Designing a minibinder for a bacterial deaminase-reductase domain

A lone methionine lies at one side of this binding site, which also takes in hydrophobic side chains and a strand rich in glutamate. The target is a bacterial bifunctional deaminase-reductase C-terminal domain-containing protein from Actinomycetota.

Target sequence: MSAKANLVMGSDGSTSLGGSSRSLSSPADRARFHELRAQASAILIGGNTARTEPYANTPVPLVVITRVGNLPENLLANPLLHIWEMDPVSAIHRATQEFGENILVEGGINLLKELLVANLISELFLTISEKSGGDHIYDLSALTRDFIVESSEKIEGETFLKLVRNQPIEISETPETARIIPRY

Starting binder, 63 residues: MRRRHRKTLAEEAAELEEEIESGRSGPESLRFMRYYLRYLLSLIRRNGPNPYINVVEDEAAAQ

In silico complex, binder last:
């Protein structure tokens, strides 16, 4: 059981610019993530993301995990909206059972970090924007420590990476060192 | 038309270093390339230089 995640980041590690991730996004990135959303069985987000990002219209079910009300009125009008009060791991399992296996997690970053720690993210679709000067700075290497780049694509000054969970690494126990041998 | 090919982590890092040193790129692209290079070097440290990345690019840009 695993989900996919979608994240945009500036070239300084920022995940927000001017209060949202939308300002880091470009027309090419928007075309890309709309395609990802259309192929998903459901989209999963946290409450803060629901309040700060435009989710009033989604092509598939939208699950918001929050214990706090106060969601925007235009979001509440989304006929595909589901509001759940549960931990992220339980939400992934329930969403998979109710909507299908292709769950797309779009944030916020704290929700994503929790699911990464739980090993429930198998693929991460990461956009690196040439923009910088934003907020909520994260170290990409630390955030994605269990992942490796599978593919890259550059479109209109932005780079789209697909990260996959790193393959099991054969650890050789030599007297001097333990070493890691990547598999291809 | 988009084409697919592959490069090792080391090859991708080396091409990034060459482009950074070339003087052909503007400040936004340089910031990106240095950021991505730092990330690739961390992957090389953890996994060695030989894992492959699948690269998708426009055929015209590949010239």
């Amino acid at each position: 059981m695993s989900a996919k995640a979608n994240l945009v980041m500036g070239s300084d590690g920022s995940t927000s610019l001017g209060g949202s991730s939308r300002s880091l996004s470009s027309p090419a990135d928007r075309a890309r993530f709309h395609e990802l959303r259309a192929q998903a069985s459901a989209i999963l987000i946290g409450g803060n993301t629901a309040r700060t990002e435009p989710y009033a219209n989604t092509p598939v079910p939208l699950v918001v995990i929050t214990r706090v009300g106060n969601l925007p009125e235009n979001l509440l009008a989304n006929p595909l909206l589901h509001i759940w009060e549960m931990d992220p791991v339980s939400a992934i399992h329930r969403a998979t059972q109710e909507f299908g296996e292709n769950i797309l997690v779009e944030g916020g970053i704290n929700l994503l970090k929790e699911l990464l720690v739980a090993n429930l993210i198998s693929e991460l679709f990461l956009t690196i924007s040439e923009k910088s000067g934003g907020d909520h700075i994260y170290d990409l290497s630390a955030l994605t420590r269990d992942f490796i780049v599978e593919s890259s694509e550059k479109i209109e000054g932005e780079t789209f990476l697909k990260l996959v969970r790193n393959q099991p690494i054969e650890i050789s126990e030599t007297p001097e060192t333990a070493r890691i041998i990547p598999r291809y | 038309m988009r084409r697919r090919h592959r490069k090792t982590l080391a090859e991708e890092a080396a091409e990034l270093e060459e482009e950074i040193e070339s003087g052909r790129s503007g400040p936004e692209s340089l910031r990106f390339m240095r950021y991505y290079l730092r990330y690739l070097l961390s992957l090389i440290r953890r996994n060695g230089p030989n894992p492959y990345i699948n690269v998708v690019e426009d055929e015209a840009a590949a010239q």

The binder's second helix lays Phe32, Tyr35, Tyr36, Tyr39 and Leu43 against the target, while its second strand pairs with the backbone of target Glu150 and Ser152. Each variant makes substitutions in the reference, meaning the best binder so far. All structures and outcomes here are computed predictions, with no experiment behind them.

Problem: What happens to predicted affinity with phenylalanine in place of both Ile53 and Ala61?

Solution: It falls sharply. Ile53, on the pairing strand, rests against target Val149 and Ser151, while loop residue Ala61 has no lasting contact. The variant cannot be placed reliably, so crowding by a ring at position 53 is only a possibility.

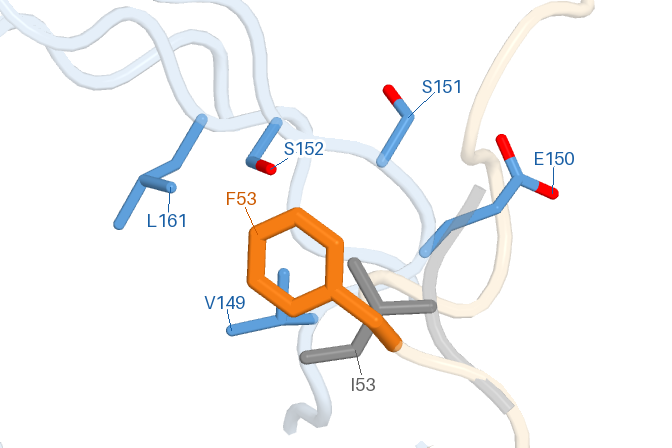
Phenylalanine (orange) in place of Ile53 (gray), overlaid on the reference pose near target Val149 and Ser151 (blue). The close-ups each come from a single predicted structure, whose polar contacts are dashed; the text follows the consensus of the predictions, so the two can differ.

Problem: What is the modelled binding outcome of leucine in place of Phe32 and histidine in place of Asn47?

Solution: A large reduction. In the reference, Phe32 covers target Ile128 and Thr159, and Asn47, farther along the helix, touches target Ile148 and hydrogen-bonds to Asn166. No dependable complex emerges, and either substitution could be responsible.

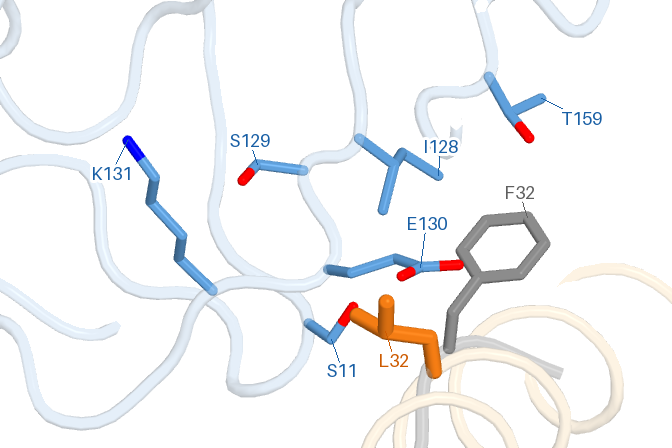
Leucine in place of Phe32, overlaid on the reference pose near target Ile128 and Thr159.

Problem: True or false: with valine in place of Pro51 and threonine in place of Val56, predicted binding falls below the reference's.

Solution: True, it is predicted to bind less well. Loop position 51 still meets target Ile148. Thr56 keeps valine's contacts with target Ser152 and Glu153 and adds a backbone hydrogen bond to Lys154. However, binder Ile53 loses target Ser151, so proline's rigidity may help position the strand.

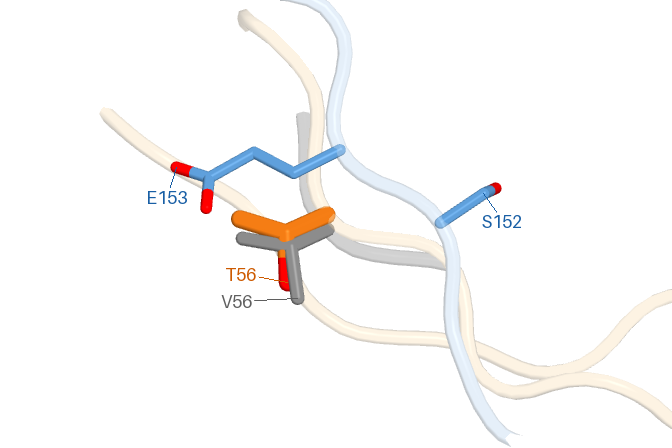
Threonine in place of Val56, beside target Ser152 and Glu153.

Problem: What happens to binding in the variant with leucine in place of both Tyr39 and Ile53?

Solution: It is expected to drop steeply. Tyr39 touches target Leu140, Ser141 and Val149 and hydrogen-bonds to Thr144, whereas Leu39 reaches only Leu140. The binder shifts: Leu53 now lies along target Ser152 to Lys154, and binder Arg31 leaves target Ser11 and Ser132. Hydrophobicity alone seems insufficient without a matching shape.

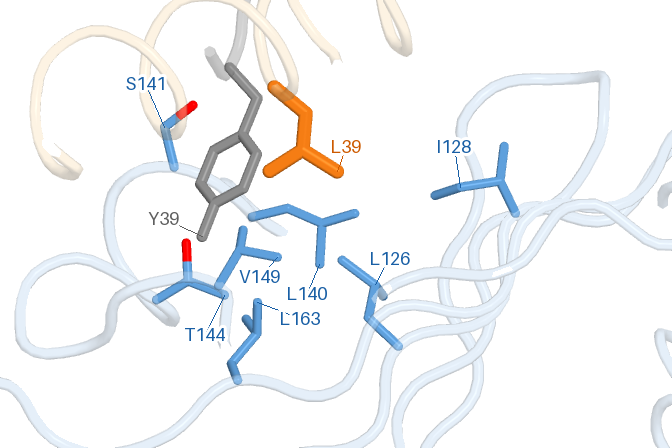
Leucine in place of Tyr39, among target Leu140, Ser141, Thr144 and Val149.

Problem: How does computed affinity respond to leucine in place of Ser29 and tryptophan in place of Tyr39?

Solution: It falls a long way, and no trustworthy arrangement is found. Leucine's side chain cannot make serine's hydrogen bond to target Glu130, and tryptophan may be too broad for the space by target Leu140 and Val149.

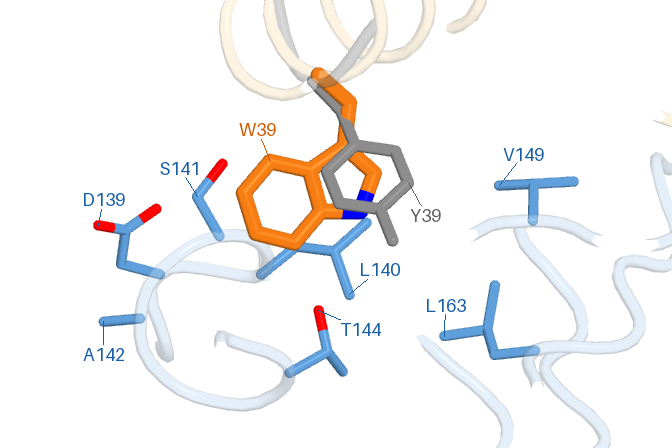
Tryptophan in place of Tyr39, overlaid on the reference pose near target Leu140, Thr144 and Val149.

Problem: What is the predicted binding outcome of phenylalanine in place of Leu43 and glutamine in place of Arg46?

Solution: A large reduction. Late in the helix, Leu43 sits against target Ile148, and Arg46 hydrogen-bonds to the backbone of target Ser141 and Arg145. Extra bulk or shorter reach could spoil this fit, but the new contacts are too uncertain to tell.

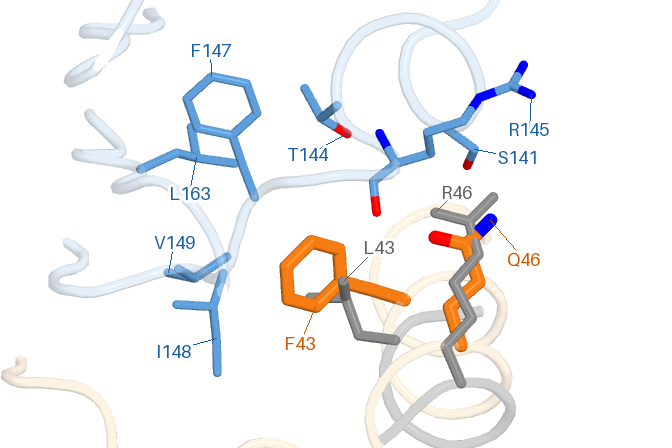
Phenylalanine in place of Leu43 and glutamine in place of Arg46, near target Ser141, Arg145 and Ile148.

Problem: True or false: with arginine in place of Ser29 and valine in place of Tyr52, predicted binding falls below the reference's.

Solution: False; it is predicted to bind better, and becomes the reference. Where serine offers a hydrogen bond, Arg29 lies along target Glu130, forms a salt bridge with it and hydrogen-bonds to the backbone of Gly157. Binder Phe32 also gains target Glu130, and Val56 pairs with target Lys154. Strand position 52 only grazes the target either way. Arginine's length and charge plausibly suit this acidic spot, though the two substitutions are not separated.

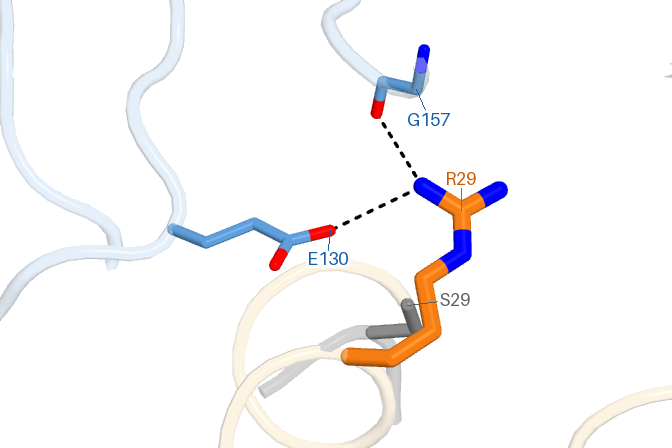
Arginine in place of Ser29, beside target Glu130 and Gly157.

Problem: What happens to binding with histidine in place of Tyr35 and leucine in place of Val52?

Solution: It is expected to go far down. Tyr35 spreads across target Met9, Ser11, Asp12, Gly13, Ile128 and Leu140, a patch the smaller, more polar histidine hardly reaches. Binder Arg29 also loses its salt bridge. Position 52 stays marginal, which suggests that the poorly filled patch matters more.

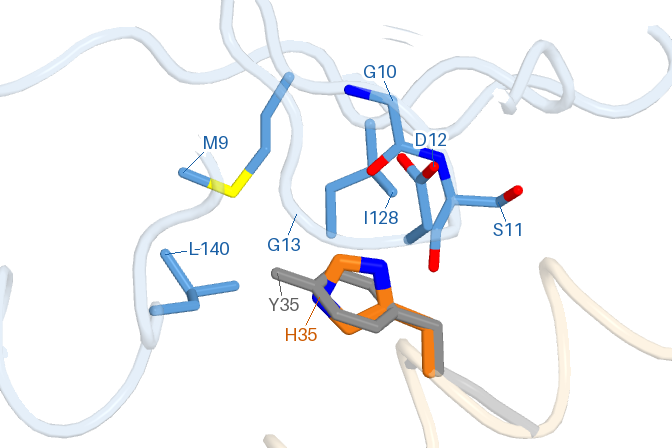
Histidine in place of Tyr35, among target Met9, Gly13, Ile128 and Leu140.

Problem: Is glutamine in place of Leu43, with threonine in place of Val56, an upgrade for predicted binding?

Solution: No, it is a sideways move, and the reference stays. Gln43 keeps target Ile148 and trades contact with Val149 for a hydrogen bond to the Phe147 backbone. Binder Tyr39 similarly trades target Val149 for Thr144, while Thr56 repeats valine's contacts. The polar gains may offset the lost packing.

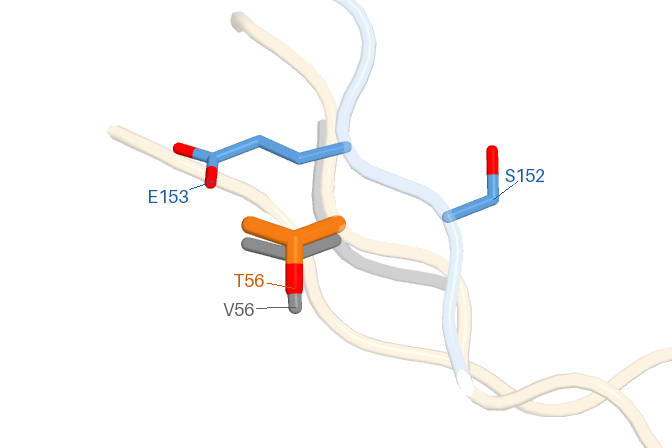
Threonine in place of Val56, next to target Ser152 and Glu153.

Problem: What happens to modelled affinity with arginine in place of Tyr35 and isoleucine in place of Tyr39?

Solution: It falls sharply, leaving the binder's position unresolved. These tyrosines sit a helical turn apart and both touch target Leu140. Removing the rings and bringing a charge to this largely hydrophobic surface probably undermines the helix's fit.

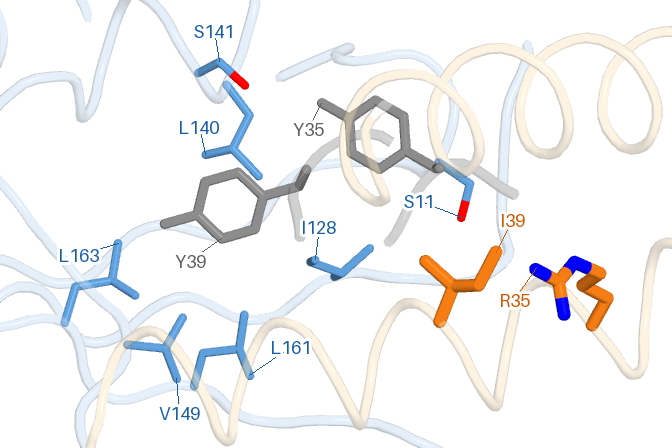
Arginine in place of Tyr35 and isoleucine in place of Tyr39, overlaid on the reference pose near target Ile128, Leu140 and Val149.

Problem: What is the computed binding outcome of lysine in place of Arg46 and threonine in place of Val56?

Solution: An improvement, and both substitutions enter the reference. Arg46 by now only leans on target Arg145, whereas Lys46 hydrogen-bonds to that residue's backbone. Thr56, branched like valine and well suited to strands, preserves the pairing with target Ser152 and Lys154. Lysine's bond may help, but neither substitution is tried alone.

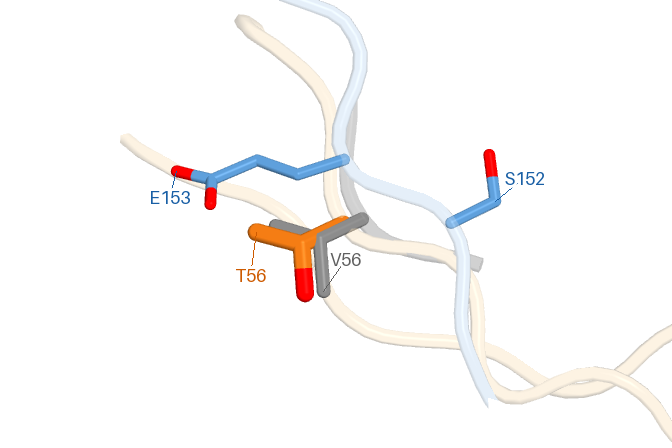
Threonine in place of Val56, alongside target Ser152 and Glu153.

Problem: True or false: with methionine in place of Tyr35 and histidine in place of Asn47, predicted binding falls below the reference's.

Solution: True, it is predicted to bind far less well. No reliable complex shows why. Flexible methionine may cover the patch around target Met9 poorly, and histidine may miss asparagine's hydrogen bond to target Asn166.

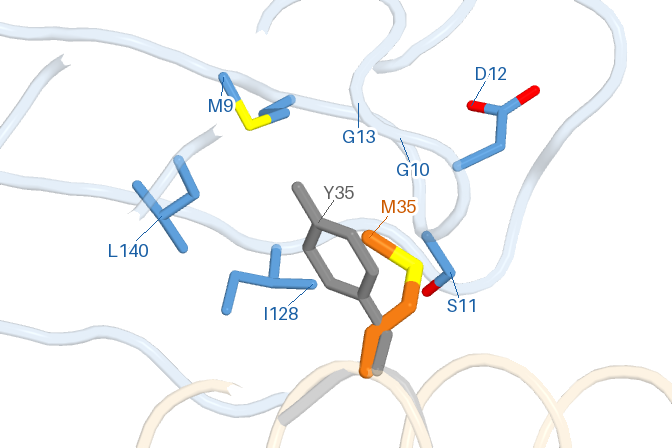
Methionine in place of Tyr35, overlaid on the reference pose near target Met9, Ile128 and Leu140.

Problem: What happens to binding with leucine in place of Phe32 and phenylalanine in place of Tyr35?

Solution: It is expected to weaken greatly. Leu32 loses target Ile128 and Thr159, touching only the acidic Glu130 and Glu158. Phe35 keeps tyrosine's contacts except target Met9. Elsewhere, binder Arg29 loses its salt bridge and Leu43 leaves target Ile148, so even these conservative substitutions seem to loosen the helix.

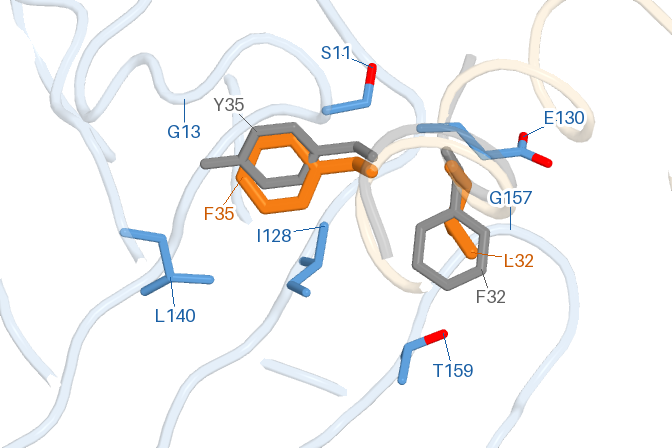
Phenylalanine in place of Tyr35 and leucine in place of Phe32, near target Ile128, Glu130, Leu140 and Thr159.

Problem: Is leucine in place of Phe32, with phenylalanine in place of Ala61, an upgrade for modelled binding?

Solution: No, it is a severe downgrade, with no credible placement. Ala61 has no stable contact to lose, so suspicion falls on removing the ring over target Ile128, Glu130 and Thr159. Harm from Phe61 cannot be excluded.

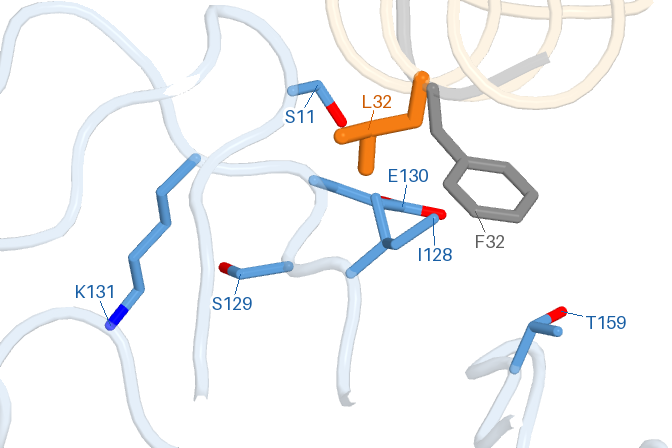
Leucine in place of Phe32, overlaid on the reference pose near target Ile128, Glu130 and Thr159.

Problem: What happens to predicted affinity with leucine in place of Phe32 and methionine in place of Tyr35?

Solution: It falls heavily. Both original rings meet target Ile128, and nonaromatic side chains probably cannot reproduce their broad, flat surfaces. The variant's own contacts remain undetermined.

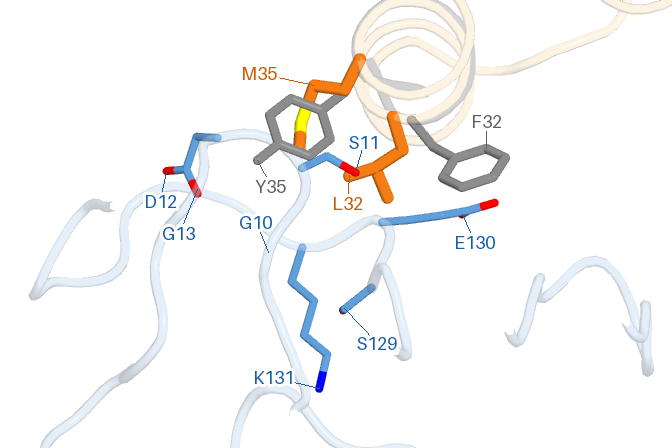
Methionine in place of Tyr35 and leucine in place of Phe32, overlaid on the reference pose near target Ser11, Asp12 and Glu130.

Problem: What is the expected binding outcome of tyrosine in place of Arg29 and glutamine in place of Arg31?

Solution: A large reduction. Tyr29 touches target Gly157 but gives up both the hydrogen bond there and the Glu130 salt bridge. Gln31 merely brushes target Ser132, to which Arg31 hydrogen-bonds. Long, positive side chains appear to suit these polar target loops.

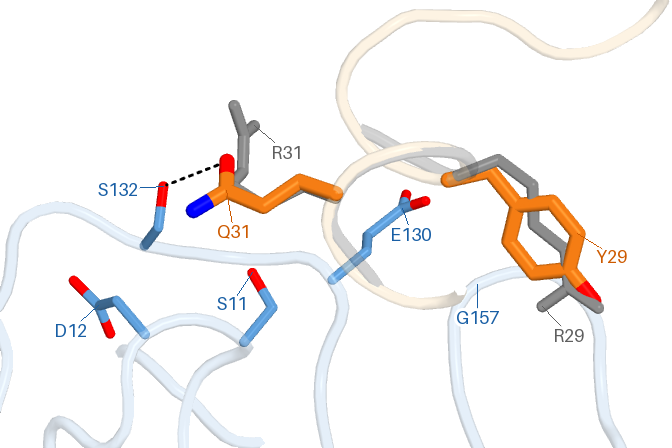
Glutamine in place of Arg31 and tyrosine in place of Arg29, near target Glu130, Ser132 and Gly157.

The best design overall has arginine in place of Ser29, lysine in place of Arg46, valine in place of Tyr52 and threonine in place of Val56. It is predicted to bind better than the start, with a confidently modelled interface.

Final sequence: MRRRHRKTLAEEAAELEEEIESGRSGPERLRFMRYYLRYLLSLIRKNGPNPVINVTEDEAAAQ

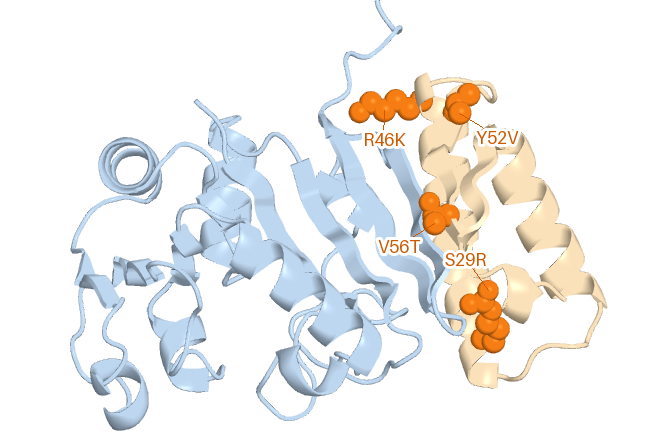
The final complex, with the target pale blue, the binder pale orange and the substituted side chains as orange spheres.

For this target, the predictions favor a helix with an aromatic face: Phe32 over target Ile128 and Thr159, Tyr35 between target Met9 and Leu140, and Tyr39 against target Leu140 and Val149. Around that core they favor polar reach, with Arg29 at target Glu130, Arg31 at target Ser132, Lys46 at the target Arg145 backbone and Asn47 at target Asn166. They also favor a paired strand that follows Pro51 and carries branched side chains at 53 and 56. Binder position 43 appears to accept leucine or glutamine.

The predictions argue against replacing the core rings, removing the arginines at 29 and 31, or putting phenylalanine at 43 or 53. Because the substitutions all come in pairs, these warnings are firmest for Phe32, Tyr35 and Tyr39, where large predicted losses recur with different partners.